Designing a minibinder against a PAS domain-containing protein from Azospirillaceae

The starting design is a 66-residue minibinder that meets its target, a PAS domain-containing protein, mainly through its second helix and its N-terminal loop.

Target sequence: MMGRAAASQRAPQPPLQTGEPARLPVLQSLLPWWRQLPRLDDGLPVWNGDLIAPLRPWLAHLLMVRFPRDGSMPRFTLYGSALTRFSGTDATGRDIDTGLMPAFEGAAASYLRAHGAARPNWSRVRVELPGGLGIRYSRLLLPFGCGDGDRRLLGIIHFDDQPPEQAAGAPVRLLIEQEAMLLC

Starting binder sequence: MKDDEINIPLNEEQFKELMKLLKKAGLKEVPKMPESEDDKGYTTYHFWDFSDDVIKDLVKFKDKIN

The two are predicted to dock like this:
């Protein structure tokens, strides 16, 4: 359907509403869900906390970024427990540029691009660990408006393989291997 | 360890406000008592294994204070 090469992966993934973990269908199920949400004049769906209920199966792998309309630094307002275990820090309340370990600062560029374009964003990310080990994940970013006038950016991360728990505090480098802005 | 765990750093006033909200939502269990607070008066509380209504209130509160 959408022309993406499939990569076969066997790593355990977050619980899914539809069964066994799968890397690409998990992320693609959220995009149709986002497209079906009611929208305001600006073409974005509206975030409210009630939407977390259908997202609960992915909660450990979700993040949320708040973008103030006054242009001040965006910050995380939700950071899933699996993401916390991987990064070593619950980023909630922290700026997207400096709120995580230095190895993850490059991830902020995709947040800014998705926000600025007001479009969904998909990326493949590789994180290098000490000793030459590498972890890959896919990330889907979904933009929202909100009743407070600030925008929100919902992210879901799907690891190809379960990351080591002690990867927290150790990552060396983050590389965005692929990135695509998707249609609304 | 838990897939639906939510962690929230809160000062004393925020904690009291959140507990009032969750009690109205039907919270029956108090989160485990943290052992220490940070040097700015914030303590990280861990919530898990709650109903959808409680999870909604936790996420809304995290969004409100951040």
């Amino acid at each position: 359907m959408m022309g993406r090469a499939a990569a076969s992966q066997r790593a355990p993934q977050p619980p899914l509403q539809t069964g066994e973990p799968a890397r690409l269908p998990v992320l693609q199920s959220l995009l149709p869900w986002w497209r079906q949400l009611p929208r305001l004049d600006d073409g974005l769906p509206v975030w409210n906390g009630d939407l977390i209920a259908p997202l609960r199966p992915w909660l450990a792998h979700l993040l949320m970024v708040r973008f103030p309309r006054d242009g001040s630094m965006p910050r995380f307002t939700l950071y899933g427990s699996a993401l916390t275990r991987f990064s070593g820090t619950d980023a909630t309340g922290r700026d997207i540029d400096t709120g995580l370990m230095p190895a993850f600062e490059g991830a902020a560029a995709s947040y800014l691009r998705a926000h600025g374009a007001a479009r969904p964003n998909w990326s493949r990310v590789r994180v290098e660990l000490p000793g030459g080990l590498g972890i890959r994940y896919s990330r889907l970013l979904l933009p929202f408006g909100c009743g407070d006038g600030d925008r929100r950016l919902l992210g879901i991360i799907h690891f190809d393989d379960q990351p080591p728990e002690q990867a927290a505090g150790a990552p060396v480098r983050l590389l965005i291997e692929q990135e695509a802005m998707l249609l609304c | 360890m838990k897939d639906d765990e939510i962690n929230i750093p809160l000062n004393e006033e925020q904690f009291k406000e959140l507990m009032k909200l969750l009690k109205k939502a039907g919270l029956k269990e108090v989160p485990k008592m943290p052992e220490s607070e940070d040097d700015k008066g914030y303590t990280t509380y861990h919530f898990w294994d709650f109903s959808d209504d409680v999870i909604k209130d936790l996420v809304k509160f995290k969004d409100k204070i951040n």

The binder's second helix lies along target G49, D50, I52, A53 and R56, and the chain's end reaches target T77, L78, T92 and G93. Binder D4 and D52 form salt bridges with target R56, binder K60 with target D50, and binder D63 with target R152. All structures and binding effects here are computed estimates that only experiments could confirm.

Each variant is built on the current lead, initially the starting design. Replacements always refer to the binder.

1. Binder F50 makes a backbone hydrogen bond with target R56, I55 rests against target I52 and R56, and K56 against target D50 and I52. With F50W+I55H+K56L, is predicted binding tightened or loosened? Result: Greatly loosened, by the look of it. No reliable bound arrangement emerges. A polar ring beside target I52 and the loss of a positive charge near target D50 are both plausible costs.

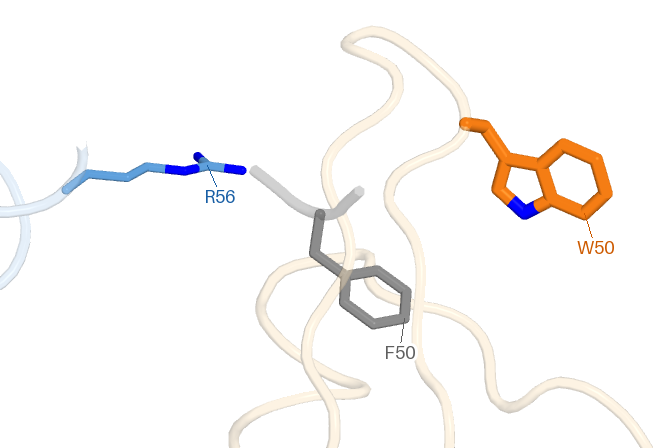
F50W near target R56, overlaid on the earlier pose, with the old side chain gray, the new one orange and target residues blue. These views use one predicted model apiece and draw its polar contacts as dashes; the description keeps to bonds found in a majority of the models.

2. Binder N7 grazes target D90, F50 bonds to target R56, K56 lies against target D50 and I52, and K60 touches target G49 and pairs with target D50. Is N7H+F50Q+K56I+K60N expected to be affinity-enhancing or affinity-reducing? Result: Expected to be strongly reducing. The binder's placement becomes uncertain. Removing both lysines may leave acidic target D50 without a partner.

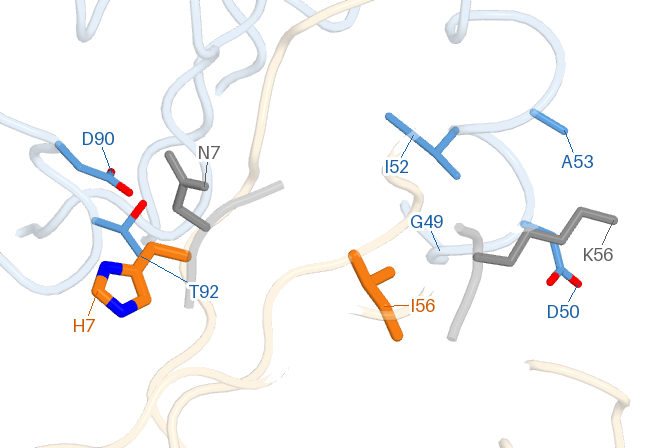
K56I and N7H overlaid on the earlier pose, with target D50, I52 and D90.

3. Binder K56 contacts target D50 and I52, while K62 touches target L78 and hydrogen-bonds to target T92. Weaker or stronger in prediction: the binder with K56Y+K62M? Result: Much weaker. The model settles on no dependable complex. Both replacements remove a positive charge, and methionine cannot reproduce lysine's hydrogen bond, but either change could be responsible.

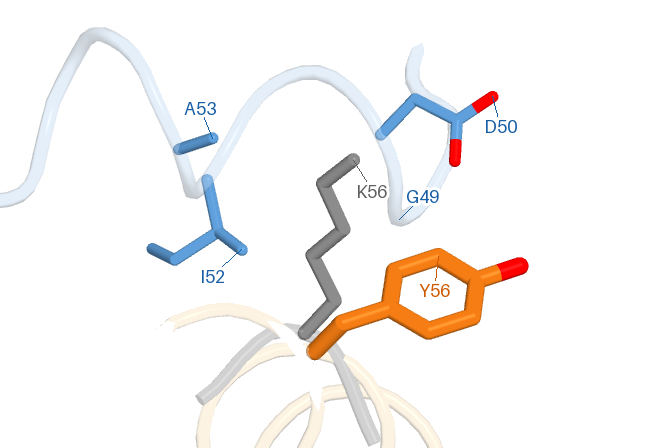
K56Y beside target G49, D50, I52 and A53.

4. Binder M1 and S51 only brush target R85 and R56, respectively. D3 bonds backbone to backbone with target A60, and D52 touches target A53 and pairs with target R56. Would the M1W+D3I+S51E+D52V variant bind more weakly than the current lead, or more strongly? Result: Far more weakly, the prediction suggests. Its docking is unresolved. Valine cannot form a salt bridge, and the glutamate added next door may be poorly placed to substitute.

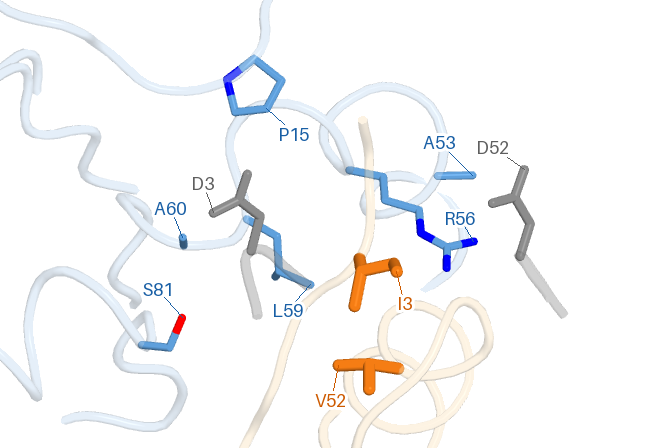
D3I and D52V overlaid on the earlier pose, with target A53, R56 and A60.

5. Binder K2 has a backbone hydrogen bond with target S81, D52 pairs with target R56, and I55 sits against target I52 and R56. True or false: K2R+D52L+I55V would boost affinity. Result: False; predicted affinity falls sharply. No trustworthy pose is found. As in variant 4, a hydrophobic residue displaces the aspartate at 52, which suggests that its charge matters, though neither variant isolates it.

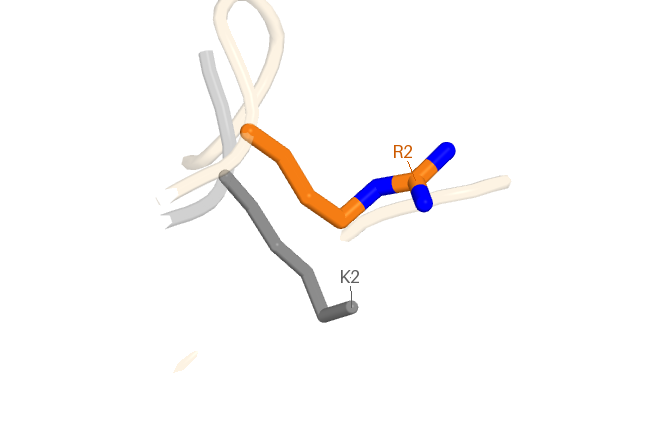
K2R, with no target residue near enough to be drawn.

6. Binder K2 bonds to target S81, I55 contacts target I52 and R56, and N66 touches target T77 and G93. D63 has a backbone hydrogen bond with target R66 and a salt bridge with target R152, but sits near the like-charged target D148. Following K2M+I55V+D63A+N66M, how does binding compare with the current lead? Result: It is predicted to be far worse. The complex is too uncertain to read contacts from. Alanine would relieve repulsion from target D148, but losing the salt bridge may cost more.

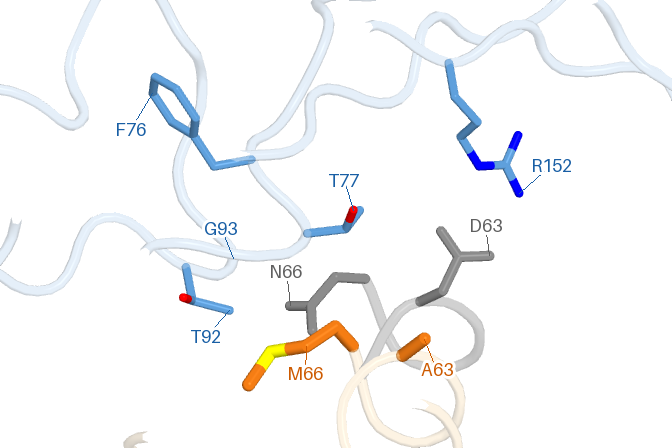
N66M and D63A with target T77, G93 and R152.

7. Binder K62 contacts target L78 and T92, and D63 engages target R66 and R152. With K62E+D63A, is modelled binding tightened or loosened? Result: Markedly loosened, it appears. The binder finds no convincing position. Shifting the acid one place along seemingly fails to replace the pairing with target R152, and the charge reversal at 62 may carry its own penalty.

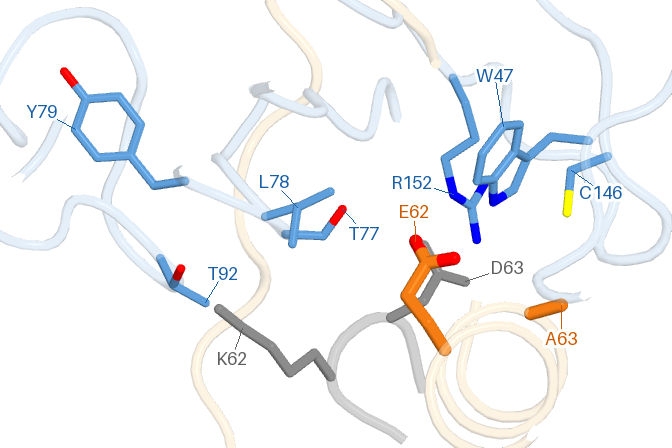
K62E and D63A overlaid on the earlier pose, with target L78, T92 and R152.

8. Binder H46, in the third strand, has no lasting target contact. K62 meets target L78 and T92, and N66 meets target T77 and G93. Is H46R+K62Q+N66Y expected to enhance or reduce affinity? Result: Expected to enhance it greatly, and this becomes the current lead. Q62 hydrogen-bonds to the backbone of target T77. Y66 covers target T77, T92 and G93 and takes over from D63 in making a backbone hydrogen bond with target R66, while D63 no longer crowds target D148. Binder I6, P9 and F50 gain packing against target L78, T92 and R56, respectively. A flat ring plausibly suits this patch of small residues, and glutamine suits an exposed backbone. R46 stays off the interface, though no replacement can be credited alone.

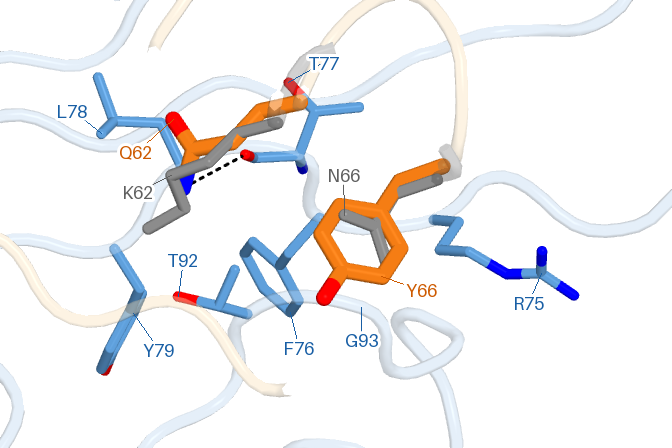
N66Y and K62Q with target T77, L78, T92 and G93.

9. In the new lead, binder K2 has no stable contact, F50 lies against target R56 and L59, I55 against target I52 and R56, and Q62 bonds to target T77. Weaker or stronger in prediction: the binder with K2Y+F50E+I55W+Q62H? Result: Much weaker. Y2 reaches target R56 and P57, and H62 preserves the bond to target T77. However, E50 keeps only its backbone bond, W55 trades target I52 for L59, and D63 loses its salt bridge with target R152. The bulky tryptophan may shift the helix, and glutamate seems a poor substitute for a ring.

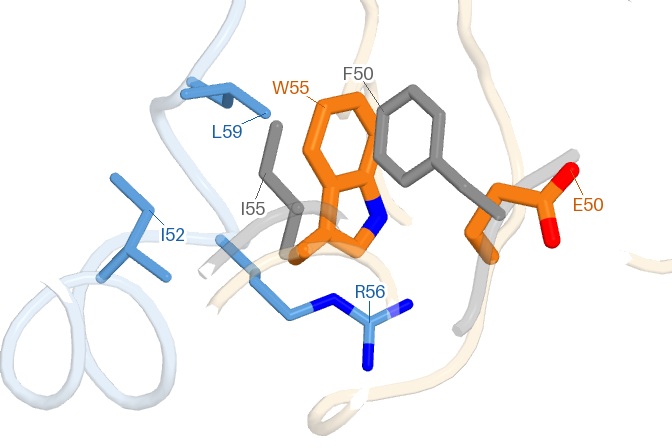
I55W and F50E with target I52, R56 and L59.

10. Binder I6, in the first strand, touches target L78, and I55 touches target I52 and R56. Would the I6L+I55V variant bind more weakly or more strongly? Result: More strongly, by prediction, and it is carried forward. L6 now rests against target L59, while V55 keeps both partners. These modest changes in shape may improve the hydrophobic fit. I55V also appeared in variants 5 and 6, so their losses may owe more to the accompanying replacements.

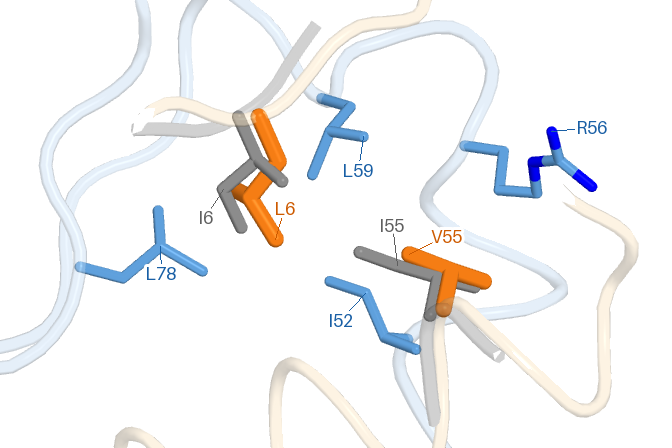
I55V and I6L with target I52, R56, L59 and L78.

11. Binder E5 touches and hydrogen-bonds to target S81 and forms a salt bridge with target R85, while P9 sits against target T92. True or false: E5T+P9N would boost affinity. Result: False; computed affinity drops steeply. T5 retains only the hydrogen bond, and N9 loses steady contact. Proline's rigid ring may both supply packing and hold the strand in place, though the two replacements cannot be separated here.

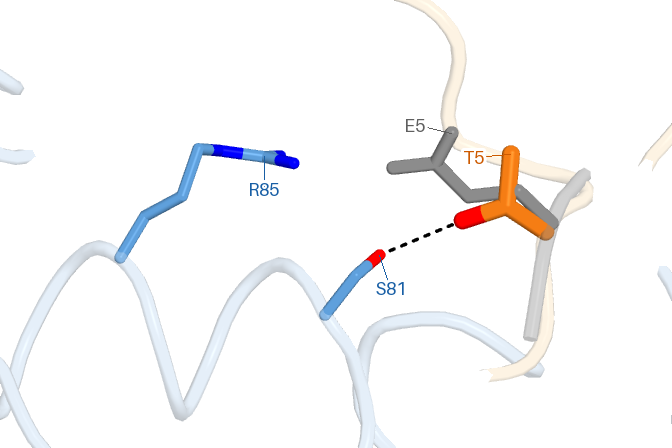
E5T with target S81 and R85.

12. Binder D3 touches target A60 and pairs with target R85. Y66 spans target T77, T92 and G93 and has a backbone bond with target R66. Following D3F+Y66G, how does binding compare with the current lead? Result: It is predicted to be far worse. No well-defined complex remains. Glycine removes the whole ring and adds flexibility, while phenylalanine forfeits a salt bridge, so both ends of the binder probably lose their hold.

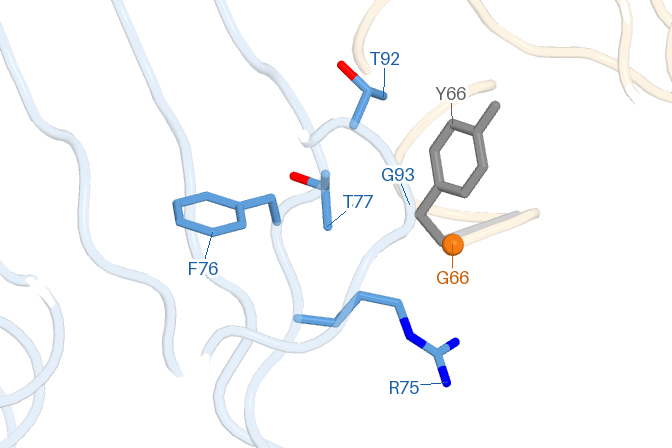
Y66G overlaid on the earlier pose, with target T77, T92 and G93.

13. Binder F50 lies against target R56 and L59, and K60 touches target G49 and pairs with target D50. With F50L+K60F, is predicted binding tightened or loosened? Result: Considerably loosened, by the look of it. L50 keeps the backbone bond but loses the packing, and F60 makes no lasting contact. Binder K56 picks up a salt bridge with target D50, while D63 loses a hydrogen bond to target W47 and again nears target D148. Hydrophobicity alone apparently replaces neither the ring at 50 nor the charge at 60.

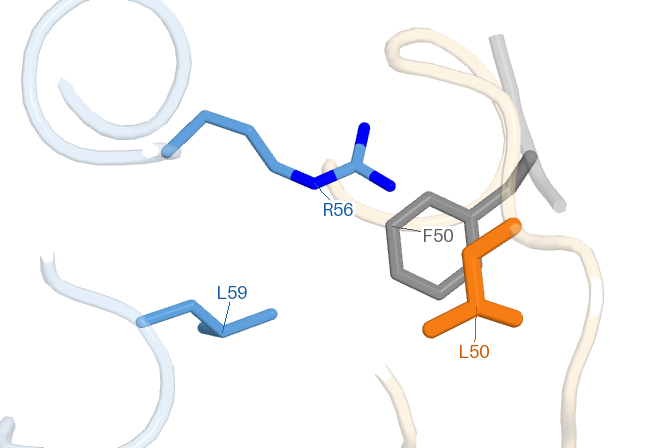
F50L with target R56 and L59.

14. Binder E5 engages target S81 and R85, V55 contacts target I52 and R56, and D49 and D57 have no steady partners. Is E5V+D49N+V55L+D57L expected to enhance or reduce affinity? Result: Expected to enhance it, and this becomes the current lead. L55 adds target L59 while keeping I52 and R56, a combination that tryptophan missed. V5 only skims target L59 and S81, N49 and L57 stay clear, and D52 stops touching target A53. Leucine may fill the site better, though three acids also disappear. The E5 salt bridge looks dispensable here, which casts more suspicion on P9N in variant 11.

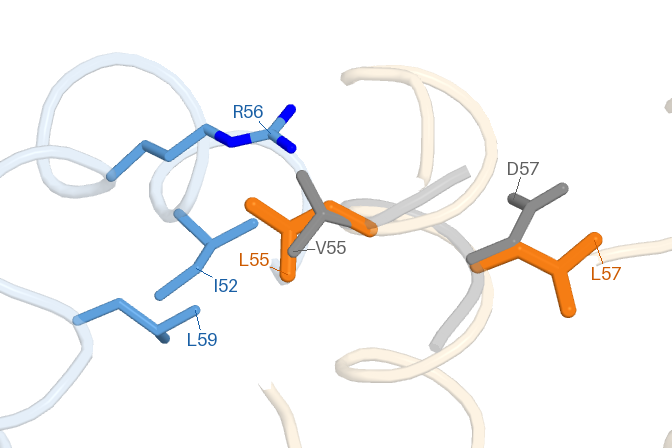
V55L and D57L with target I52, R56 and L59.

15. Binder D4 pairs with target R56, P9 rests against target T92, and W48 has no steady contact. Weaker or stronger in prediction: the binder with D4N+P9K+W48Q? Result: Weaker. N4 touches and hydrogen-bonds to target R56 but lacks the charge for a salt bridge. K9 loses target T92, and L6 loses target L59. A new backbone bond from S51 to target R56 and renewed contact between D52 and target A53 apparently do not compensate.

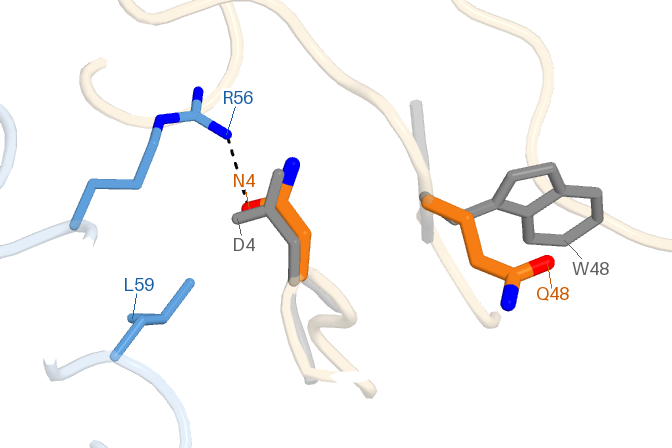
D4N and W48Q with target R56 and L59.

16. Binder Q62 bonds to the backbone of target T77, while K28, E29 and S36 make no lasting contacts. Would the K28D+E29D+S36E+Q62K variant bind more weakly or more strongly? Result: More weakly, according to the prediction. K62 keeps the bond and adds contact with target L78, and the other three remain off the interface. Binder D3 loses target A60 and its salt bridge with target R85. The contacts do not explain how these replacements cause that loss.

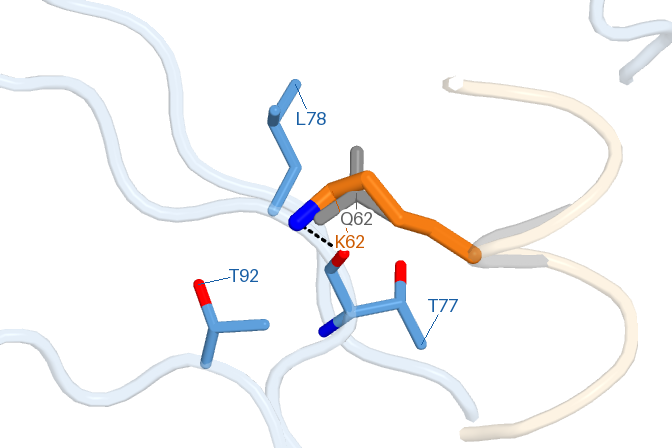
Q62K with target T77, L78 and T92.

The best design overall is variant 14, predicted to bind far better than the start, with a confidently modelled interface. It carries E5V+I6L+H46R+D49N+I55L+D57L+K62Q+N66Y.

Final binder sequence: MKDDVLNIPLNEEQFKELMKLLKKAGLKEVPKMPESEDDKGYTTYRFWNFSDDVLKLLVKFQDKIY

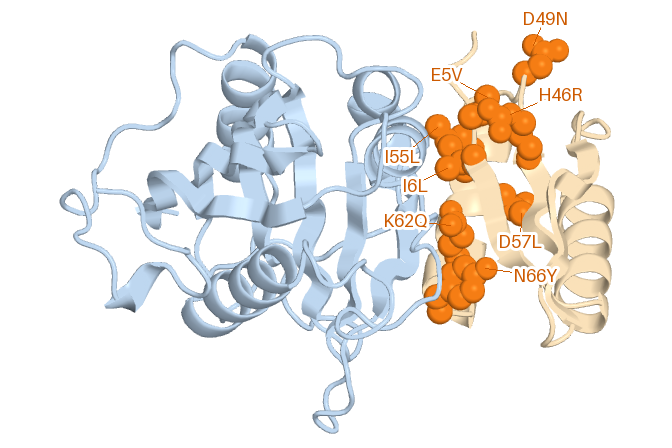
The final complex, with the target pale blue, the binder pale orange and side chains that differ from the start as orange spheres.

The predictions favor a compact hydrophobic center on the binder: leucine at 55 against target I52, R56 and L59, supported by L6, F50 and V59. Around it they favor complementary charges, with binder D4 and D52 facing target R56, D3 facing target R85, D63 facing target R152, and K56 and K60 beside target D50. Binder K2 also pairs with target E165 in the final model. At the target's T77, T92 and G93 patch, they favor tyrosine at 66, a hydrogen-bonding glutamine at 62 and proline at 9.

They disfavor hydrophobic replacements for the charges at 3, 52, 56, 60 and 63, aromatic rings at 55, and removal of the rings at 9, 50 and 66. Because every variant combines several replacements, each preference for a single position remains an inference.